The target was a PaaI family thioesterase from Solirubrobacterales, possibly one domain of it: MTDRPDPAALAARFATVLEVPVHRALEVRFADPDDPTQGLLLPVRGLALNPQRVLHGGLVPTLLDVAAYLTVVPHLRPGTNAVTHTAQASLARAVPEGATVRFVGHLDRIGRTLAFCGARAYDGDRLVATGTLVKSIVPLPDGSARDA

The starting binder was a 93-residue minibinder: DDEDSASATYSFTFVNLNGDDDDDDDDIYSLTMIETLYVYKDGEEIEPLESTSESYLTKEQLEEMLEILLEIFGATKITEDGEIKLNFTQDYN

The predicted pose of the binder on its target:
Amino acid sequence: MTDRPDPAALAARFATVLEVPVHRALEVRFADPDDPTQGLLLPVRGLALNPQRVLHGGLVPTLLDVAAYLTVVPHLRPGTNAVTHTAQASLARAVPEGATVRFVGHLDRIGRTLAFCGARAYDGDRLVATGTLVKSIVPLPDGSARDA
Amino acid sequence: DDEDSASATYSFTFVNLNGDDDDDDDDIYSLTMIETLYVYKDGEEIEPLESTSESYLTKEQLEEMLEILLEIFGATKITEDGEIKLNFTQDYN
């Protein structure tokens, strides 16, 4: 018996990430379109700016969460999803308008009920934020694996 | 020059909300997670950043979280006054 996810179901789950209206409005994209687990890029412009014209700090925890989720997705058992149980973030540096921030997730461990994961945000090589996340592993609403 | 080091300390505190000495599998635990991020520039510590979150766990989730914290993060476990505390440190370099 294999634990490998169905490629079509995996691709569909990744696609929903970019379809979230706020992610689309912010022009979020995958850092590697061929491997969404490599994280996200956020251009620091427009809706991403706070009044001081730097990256709005409120967006950072949200995108750290998404980047962590991307690393969990390939390891989800059929018929389950991961939802945020606990999340926190530390914002170490402001990011100026015109930069592009890279959000990179990692999975520490996925178990029966929880996944420990996290993410880091970078402006070039500079660490600008860290995120620590716990995801609950829950059944999908209809009790079956989601198809693309 | 902004490539200096960072580290964080973590404190996870678990409290059984259904009362002391209750072995019921339906128990609910609170979790308070505190992160303190230390950023070092040129070997000097600059102002630390603290964040706190609160959440709730079933007994099964608590047991799995304790296993992960002890095995993966090498946390130090302290049980005192009906509270379970786990502490560990991470380096970000």

The site lay across a sheet of the target. The binder's third strand ran beside the target strand from His85 to Ser90, while its first helix covered target Leu114 and Phe116 and reached the loop from Gly111 to Thr113. All structures and binding effects here were computed, and none was measured. Each variant was built on, and compared with, the best design so far, which we will call the reference.

## Variant 1

We began with four swaps: E3D, S51D, Y56R and L69A. Binder Glu3 sat near the like-charged target Asp125, and Ser51 grazed the target strand. Tyr56 made a backbone hydrogen bond to target His85, and Leu69 rested on target Phe116.

The result was a predicted loss, with no reliable placement of the binder. Shrinking Leu69 may have uncovered the target's aromatic ring, but any of the four could have contributed.

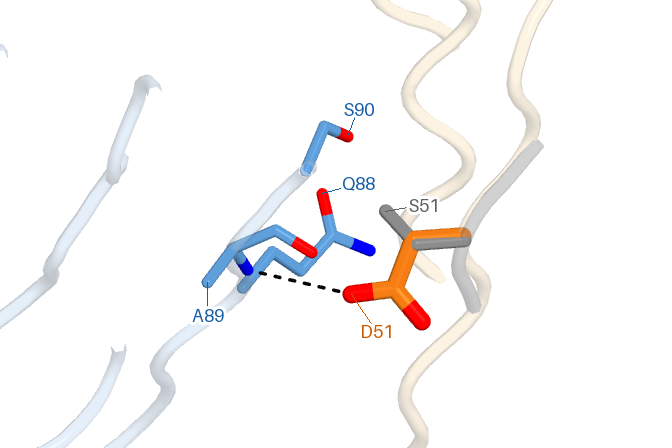
S51D beside target Gln88, Ala89 and Ser90, with the old side chain gray, the new one orange and target residues blue. Each close-up shows one of several predicted models, with close polar atoms joined by dashes; the discussion ignores those that don't recur across predictions.

## Variant 2

Next came D2E and L57R. Binder Asp2 had no lasting partner, whereas Leu57 leaned against target His85.

This too gave a predicted loss and an uncertain pose. The likelier cause was the arginine, which put a charge where a nonpolar side chain had met the histidine ring.

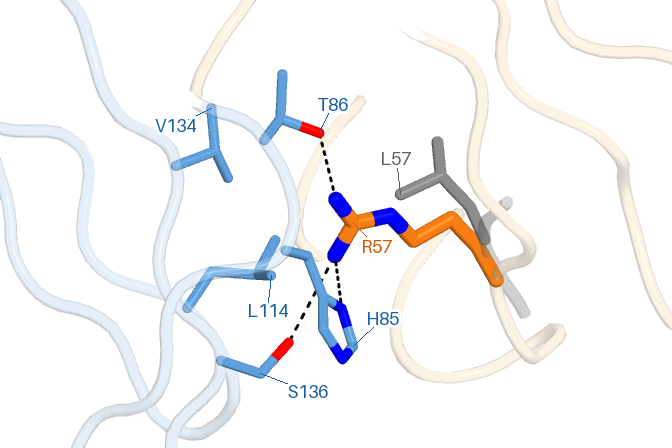
L57R with target His85, Thr86, Leu114, Val134 and Ser136.

## Variant 3

F12L shortened a binder residue that touched target Phe116, and K41L replaced a loop lysine with no regular target contact.

The pair brought a predicted gain and became the reference. Leu12 lost the contact, but Leu41 settled against target Ala92 and Arg93. Binder Asp42 formed a salt bridge with that arginine, and Asp4 engaged target Leu127, although two polar contacts elsewhere disappeared. Removing a positive charge near Arg93 plausibly helped.

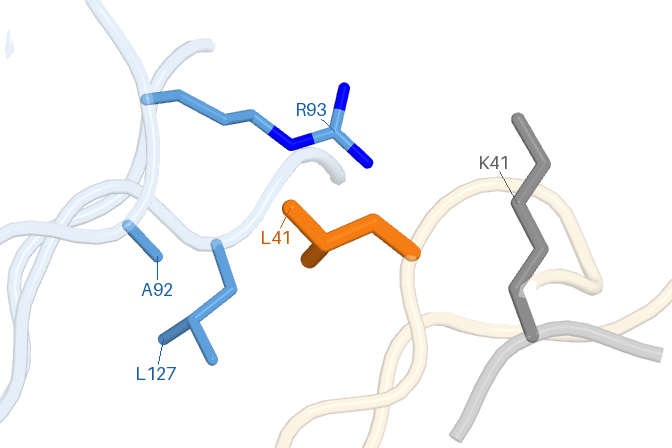
K41L near target Ala92, Arg93 and Leu127, with the old binder laid onto the new pose.

## Variant 4

Q90R stood alone. Binder Gln90, on the fifth strand, had only brushed target Asp108.

A predicted gain followed, and the swap was kept. Arg90 formed a salt bridge with Asp108, probably because it offered both extra reach and the opposite charge. Binder Phe88 also came onto target Phe116.

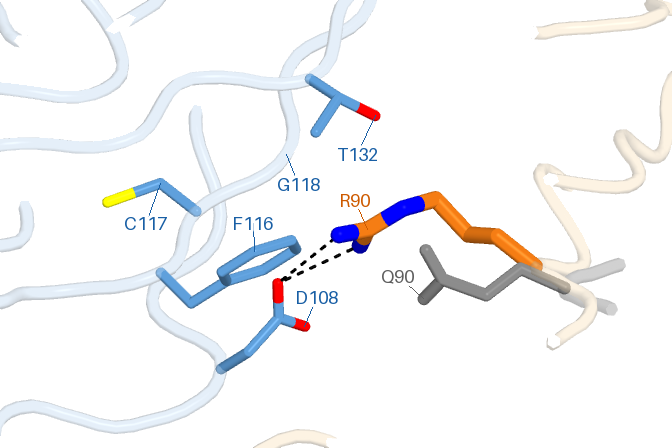
Q90R with target Asp108, Phe116 and Thr132.

## Variant 5

Here Q61K, E71W, F88H and D91E arrived together. Binder Gln61 lay against target Leu114, Glu71 paired with target Arg109, Phe88 met target Phe116, and Asp91 just reached target Arg120.

The predicted loss was large, and the binder could not be placed with confidence. The swaps removed a charge pair and made two contacts with hydrophobic residues more polar, but their shares could not be separated.

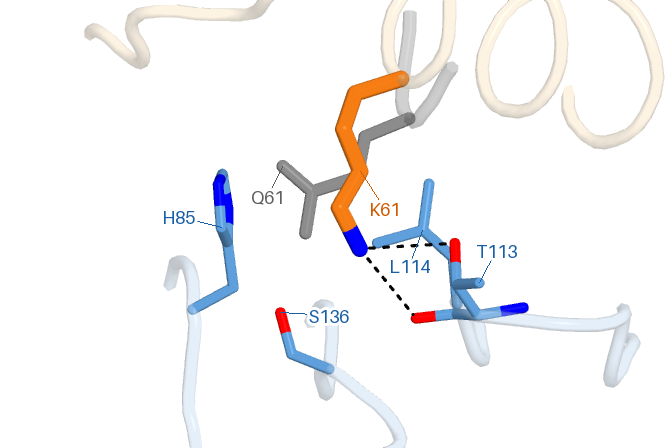
Q61K among target His85, Thr113, Leu114 and Ser136.

## Variant 6

L57F enlarged the binder side chain lying against target His85.

The prediction was essentially unchanged, so the reference stayed. Phe57 kept that contact and added target Leu114. The position evidently had room for a ring, though the extra contact brought no clear benefit.

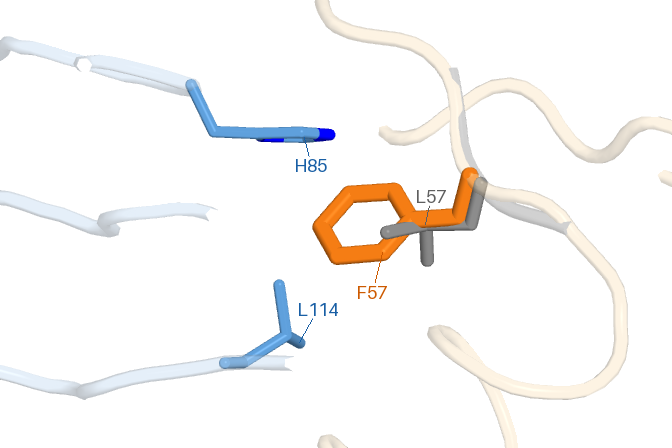
L57F beside target His85 and Leu114.

## Variant 7

R90L replaced the binder arginine that paired with target Asp108.

Leucine produced a predicted loss. It found no stable partner, and binder Phe88 left target Phe116. With arginine now ahead of both glutamine and leucine, the charge pair looked like the reason.

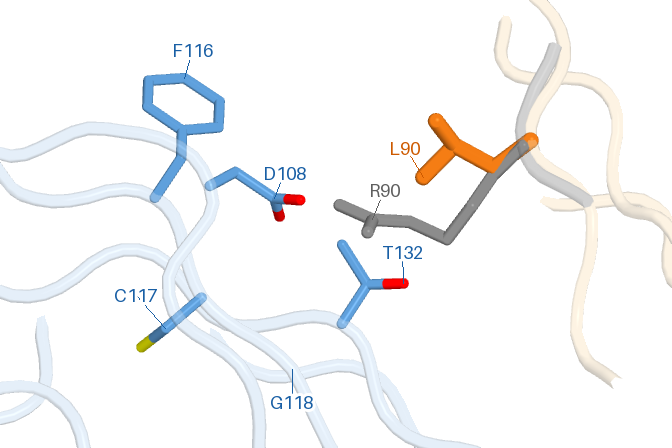
R90L with target Asp108, Phe116 and Thr132.

## Variant 8

A6V added bulk on the binder's first strand, where alanine had skimmed target Leu127 and Thr130.

It came out as a predicted loss. Val6 did contact Leu127, but binder Asp4 lost its hold on that residue and Leu37 left target Thr130. The branched side chain may have crowded out its neighbours.

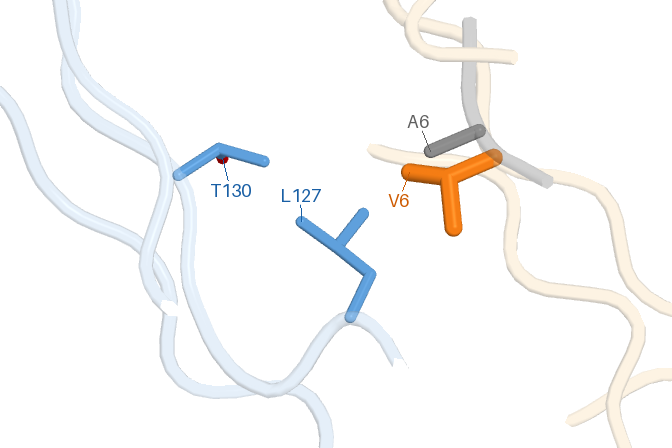
A6V next to target Leu127 and Thr130.

## Variant 9

This variant combined D4Y and S53A. Binder Asp4 bridged to target Arg93, touched Arg126 and Leu127, and hydrogen bonded to the Leu127 backbone. Ser53 hydrogen bonded to target Gln88.

Together they led to a predicted loss. Tyr4 retained only Arg126, Ala53 merely touched Gln88, and binder Asp42 also lost its bridge to Arg93. Removing an acid from this arginine-rich patch was a plausible cause.

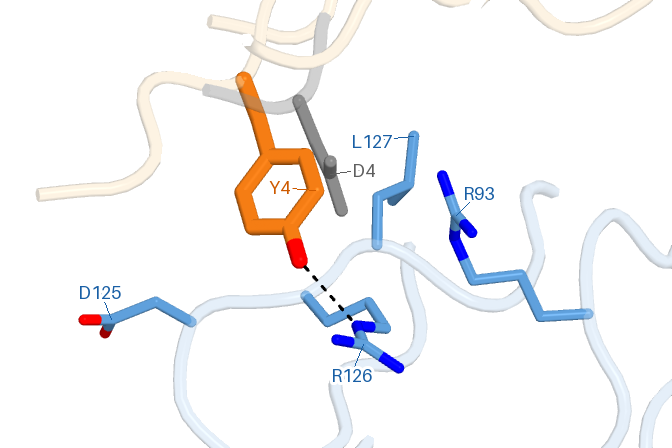
D4Y with target Arg93, Asp125, Arg126 and Leu127.

## Variant 10

E35D and L37Y altered the binder's second strand, where Glu35 hydrogen bonded to target Ser90 and Leu37 touched target Thr130.

The outcome was a predicted loss. Both new residues hydrogen bonded to target Thr132, and Tyr37 covered Ser90 and Thr130. The shorter Asp35 no longer bonded to Ser90, which may have mattered more than the additions.

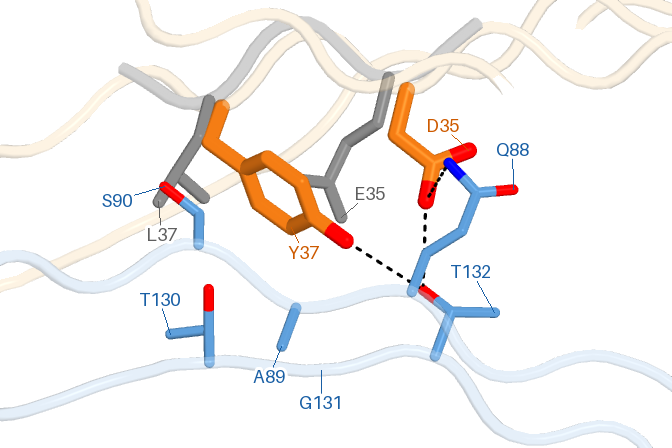
L37Y and E35D with target Gln88, Ser90, Thr130 and Thr132.

## Variant 11

I72K put a charge on the binder helix, where isoleucine had rested against target Arg109.

Predicted binding held level, and the swap was not kept. Lys72 touched target Asp108 instead, without forming a salt bridge. It seemed simply to trade one contact for another.

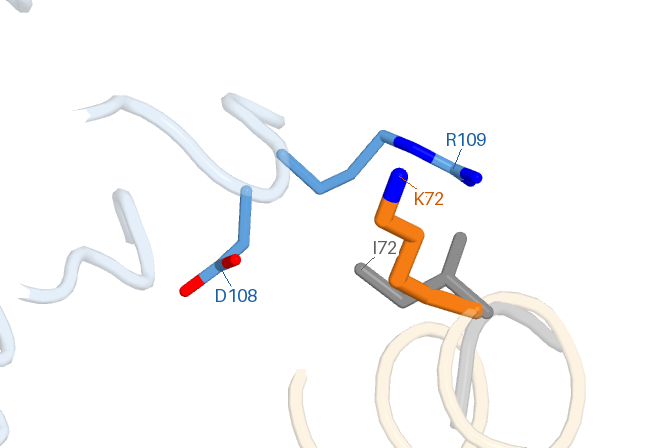
I72K near target Asp108 and Arg109.

## Variant 12

T36I and T89E replaced two binder threonines, neither in consistent contact with the target.

They yielded a predicted gain and were carried forward. Neither new residue engaged the target. Binder Gln61 gained a hydrogen bond to target Ser136, but that had also appeared in variants 6 and 10 without a gain, so the contacts did not explain this result.

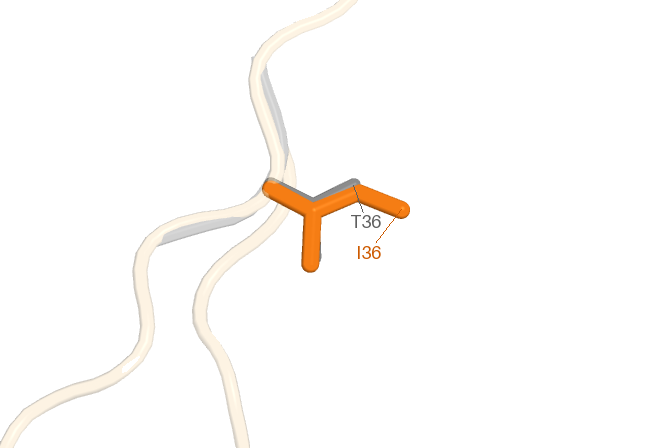
T36I, with no target residue close enough to be drawn.

## Variant 13

The swaps here were V39E, L57M, M65L and I72V. Binder Val39 grazed target Ala92 and Leu127, and Leu57 met target His85. Met65 lay on target Leu114 and Val134, and Ile72 on target Arg109.

The set earned a predicted gain and became the reference. Glu39 formed a salt bridge with target Arg93, while binder Asp4 gave up Arg93 and Leu127. Met57 and Val72 kept the old contacts, and Leu65 sat only lightly on the target. Binder Glu35 and Ser51 added hydrogen bonds to target Thr130 and Ser90, respectively. A better fit along the sheet may have helped, though no swap was isolated.

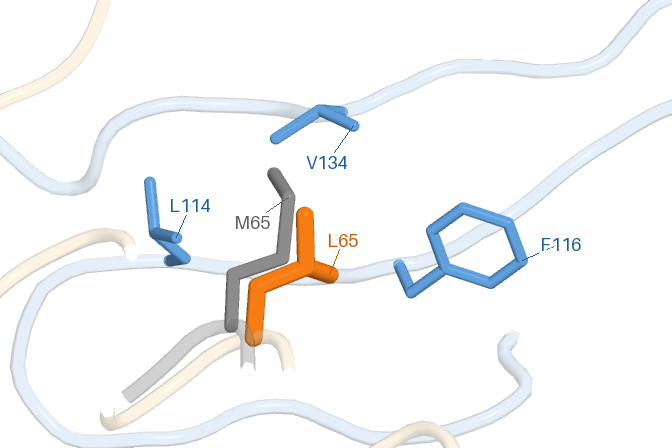
M65L with target Leu114, Phe116 and Val134.

## Variant 14

D4E lengthened the binder acid now paired with target Arg126. S51A changed a serine that hydrogen bonded to target Gln88 and Ser90.

There was no clear predicted change, and the reference stood. Glu4 preserved the salt bridge, while Ala51 lost the hydrogen bonds and simply touched Gln88. Those bonds were apparently dispensable in this combination.

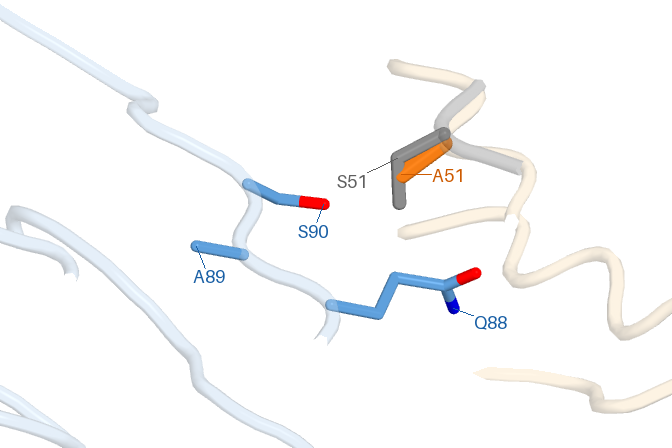
S51A beside target Gln88, Ala89 and Ser90.

## Variant 15

L41Y, T52Y, E60D and E64L came as a group. Binder Leu41 by now only skimmed target Arg93 and Arg126, as Thr52 did target Gln88. Glu60 bridged to target Arg112. Glu64 nestled into the target loop, hydrogen bonding to the backbone of Arg112 and Thr113 and to the Thr113 side chain.

A large predicted loss resulted. Tyr41 touched Arg126 and Tyr52 changed little, but Asp60 lost its bridge. Leu64 met target Gly111 and Leu114 with no hydrogen bonds. A carboxylate suits a loop's exposed backbone amides, so losing these polar anchors was the likeliest explanation.

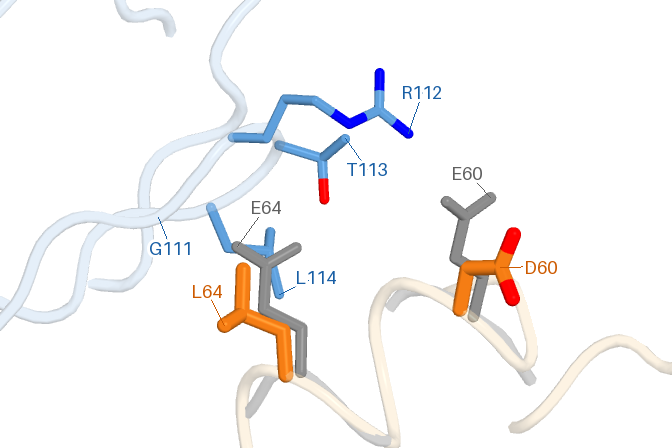
E64L and E60D at target Gly111, Arg112, Thr113 and Leu114.

## Variant 16

L12F restored the binder's original phenylalanine, replacing a leucine that stayed clear of the target.

The prediction hardly moved, so leucine remained. Phe12 regained target Phe116, while binder Ser51 lost its bonds to target Gln88. This hinted that K41L had driven the gain in variant 3, although the surrounding sequence had since changed.

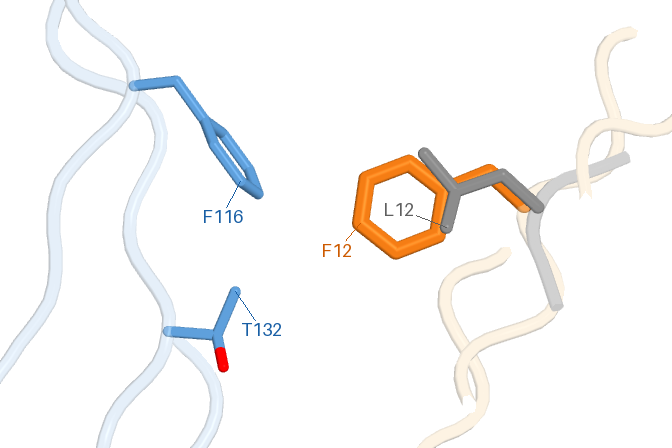
L12F with target Phe116 and Thr132.

## Variant 17

This variant carried E35Q, E39Q, S53A and Q61A. Binder Glu35 hydrogen bonded to target Ser90 and Thr130, and Glu39 bridged to target Arg93. Ser53 bonded to target Gln88, and Gln61 touched target Leu114.

The predicted outcome was a tie, leaving the reference in place. Gln35 kept both bonds and added Gln88, and Gln39 hydrogen bonded to Arg93. Ala53 lost its hydrogen bonds, and Ala61 hardly reached Leu114. Amides of the same length could apparently stand in for these acids. The tolerance of S53A also pointed toward D4Y as the problem in variant 9.

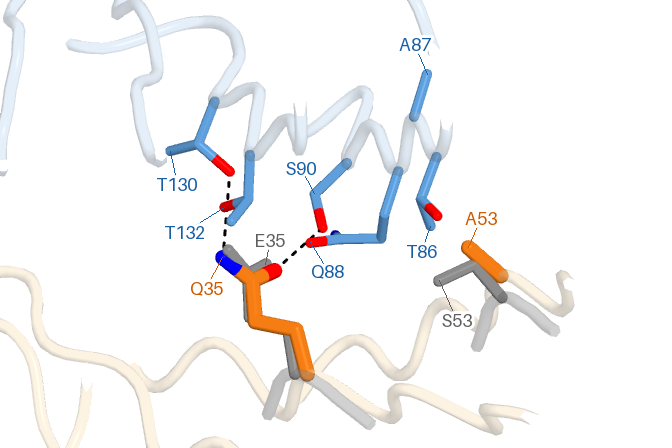
E35Q and S53A with target Thr86, Gln88, Ser90, Thr130 and Thr132.

## What the target favored

The best design overall was variant 13: DDEDSASATYSLTFVNLNGDDDDDDDDIYSLTMIEILYEYLDGEEIEPLESTSESYMTKEQLEELLEILLEVFGATKITEDGEIKLNFERDYN

It carried F12L, T36I, V39E, K41L, L57M, M65L, I72V, T89E and Q90R. Its modelled interface was confident, and its predicted gain over the start was large.

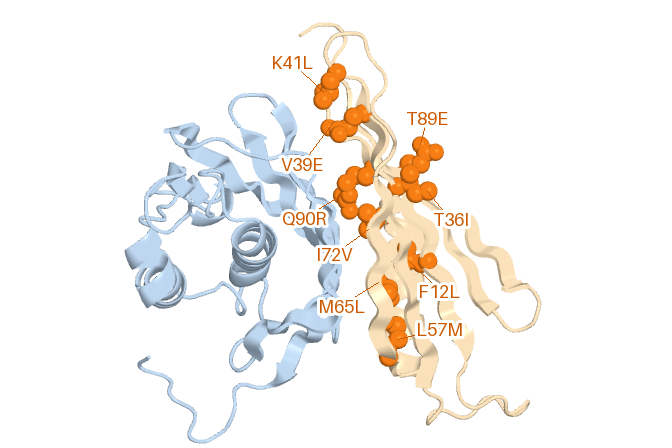
The final complex, target pale blue and binder pale orange, with side chains that differ from the start as orange spheres.

The predictions favored a nonpolar core over target Phe116, supplied by binder Leu69, Phe73 and Phe88. Against target His85, binder position 57 accepted leucine, phenylalanine or methionine. The strand contact kept the backbone bond from binder Tyr56 to His85, while serines 51 and 53 each tolerated alanine in some combination.

Around that core, the predictions favored complementary polar groups. The clearest case was binder Arg90 against target Asp108. Binder Glu64 and Glu60 appeared to anchor the target's Arg112 loop, and Glu71 paired with target Arg109. Acids at binder positions 4 and 42 faced target Arg126, and glutamate or glutamine served at 35 and 39, reaching target Ser90 and Arg93 respectively.

The swaps to avoid on their own evidence were leucine at binder position 90 and valine at 6. Combined swaps also counselled against arginine at 57, tyrosine at 4, shortened acids at 35 or 60, leucine at 64, and weakening the cover over target Phe116. Extra contacts alone did not reliably bring a predicted gain.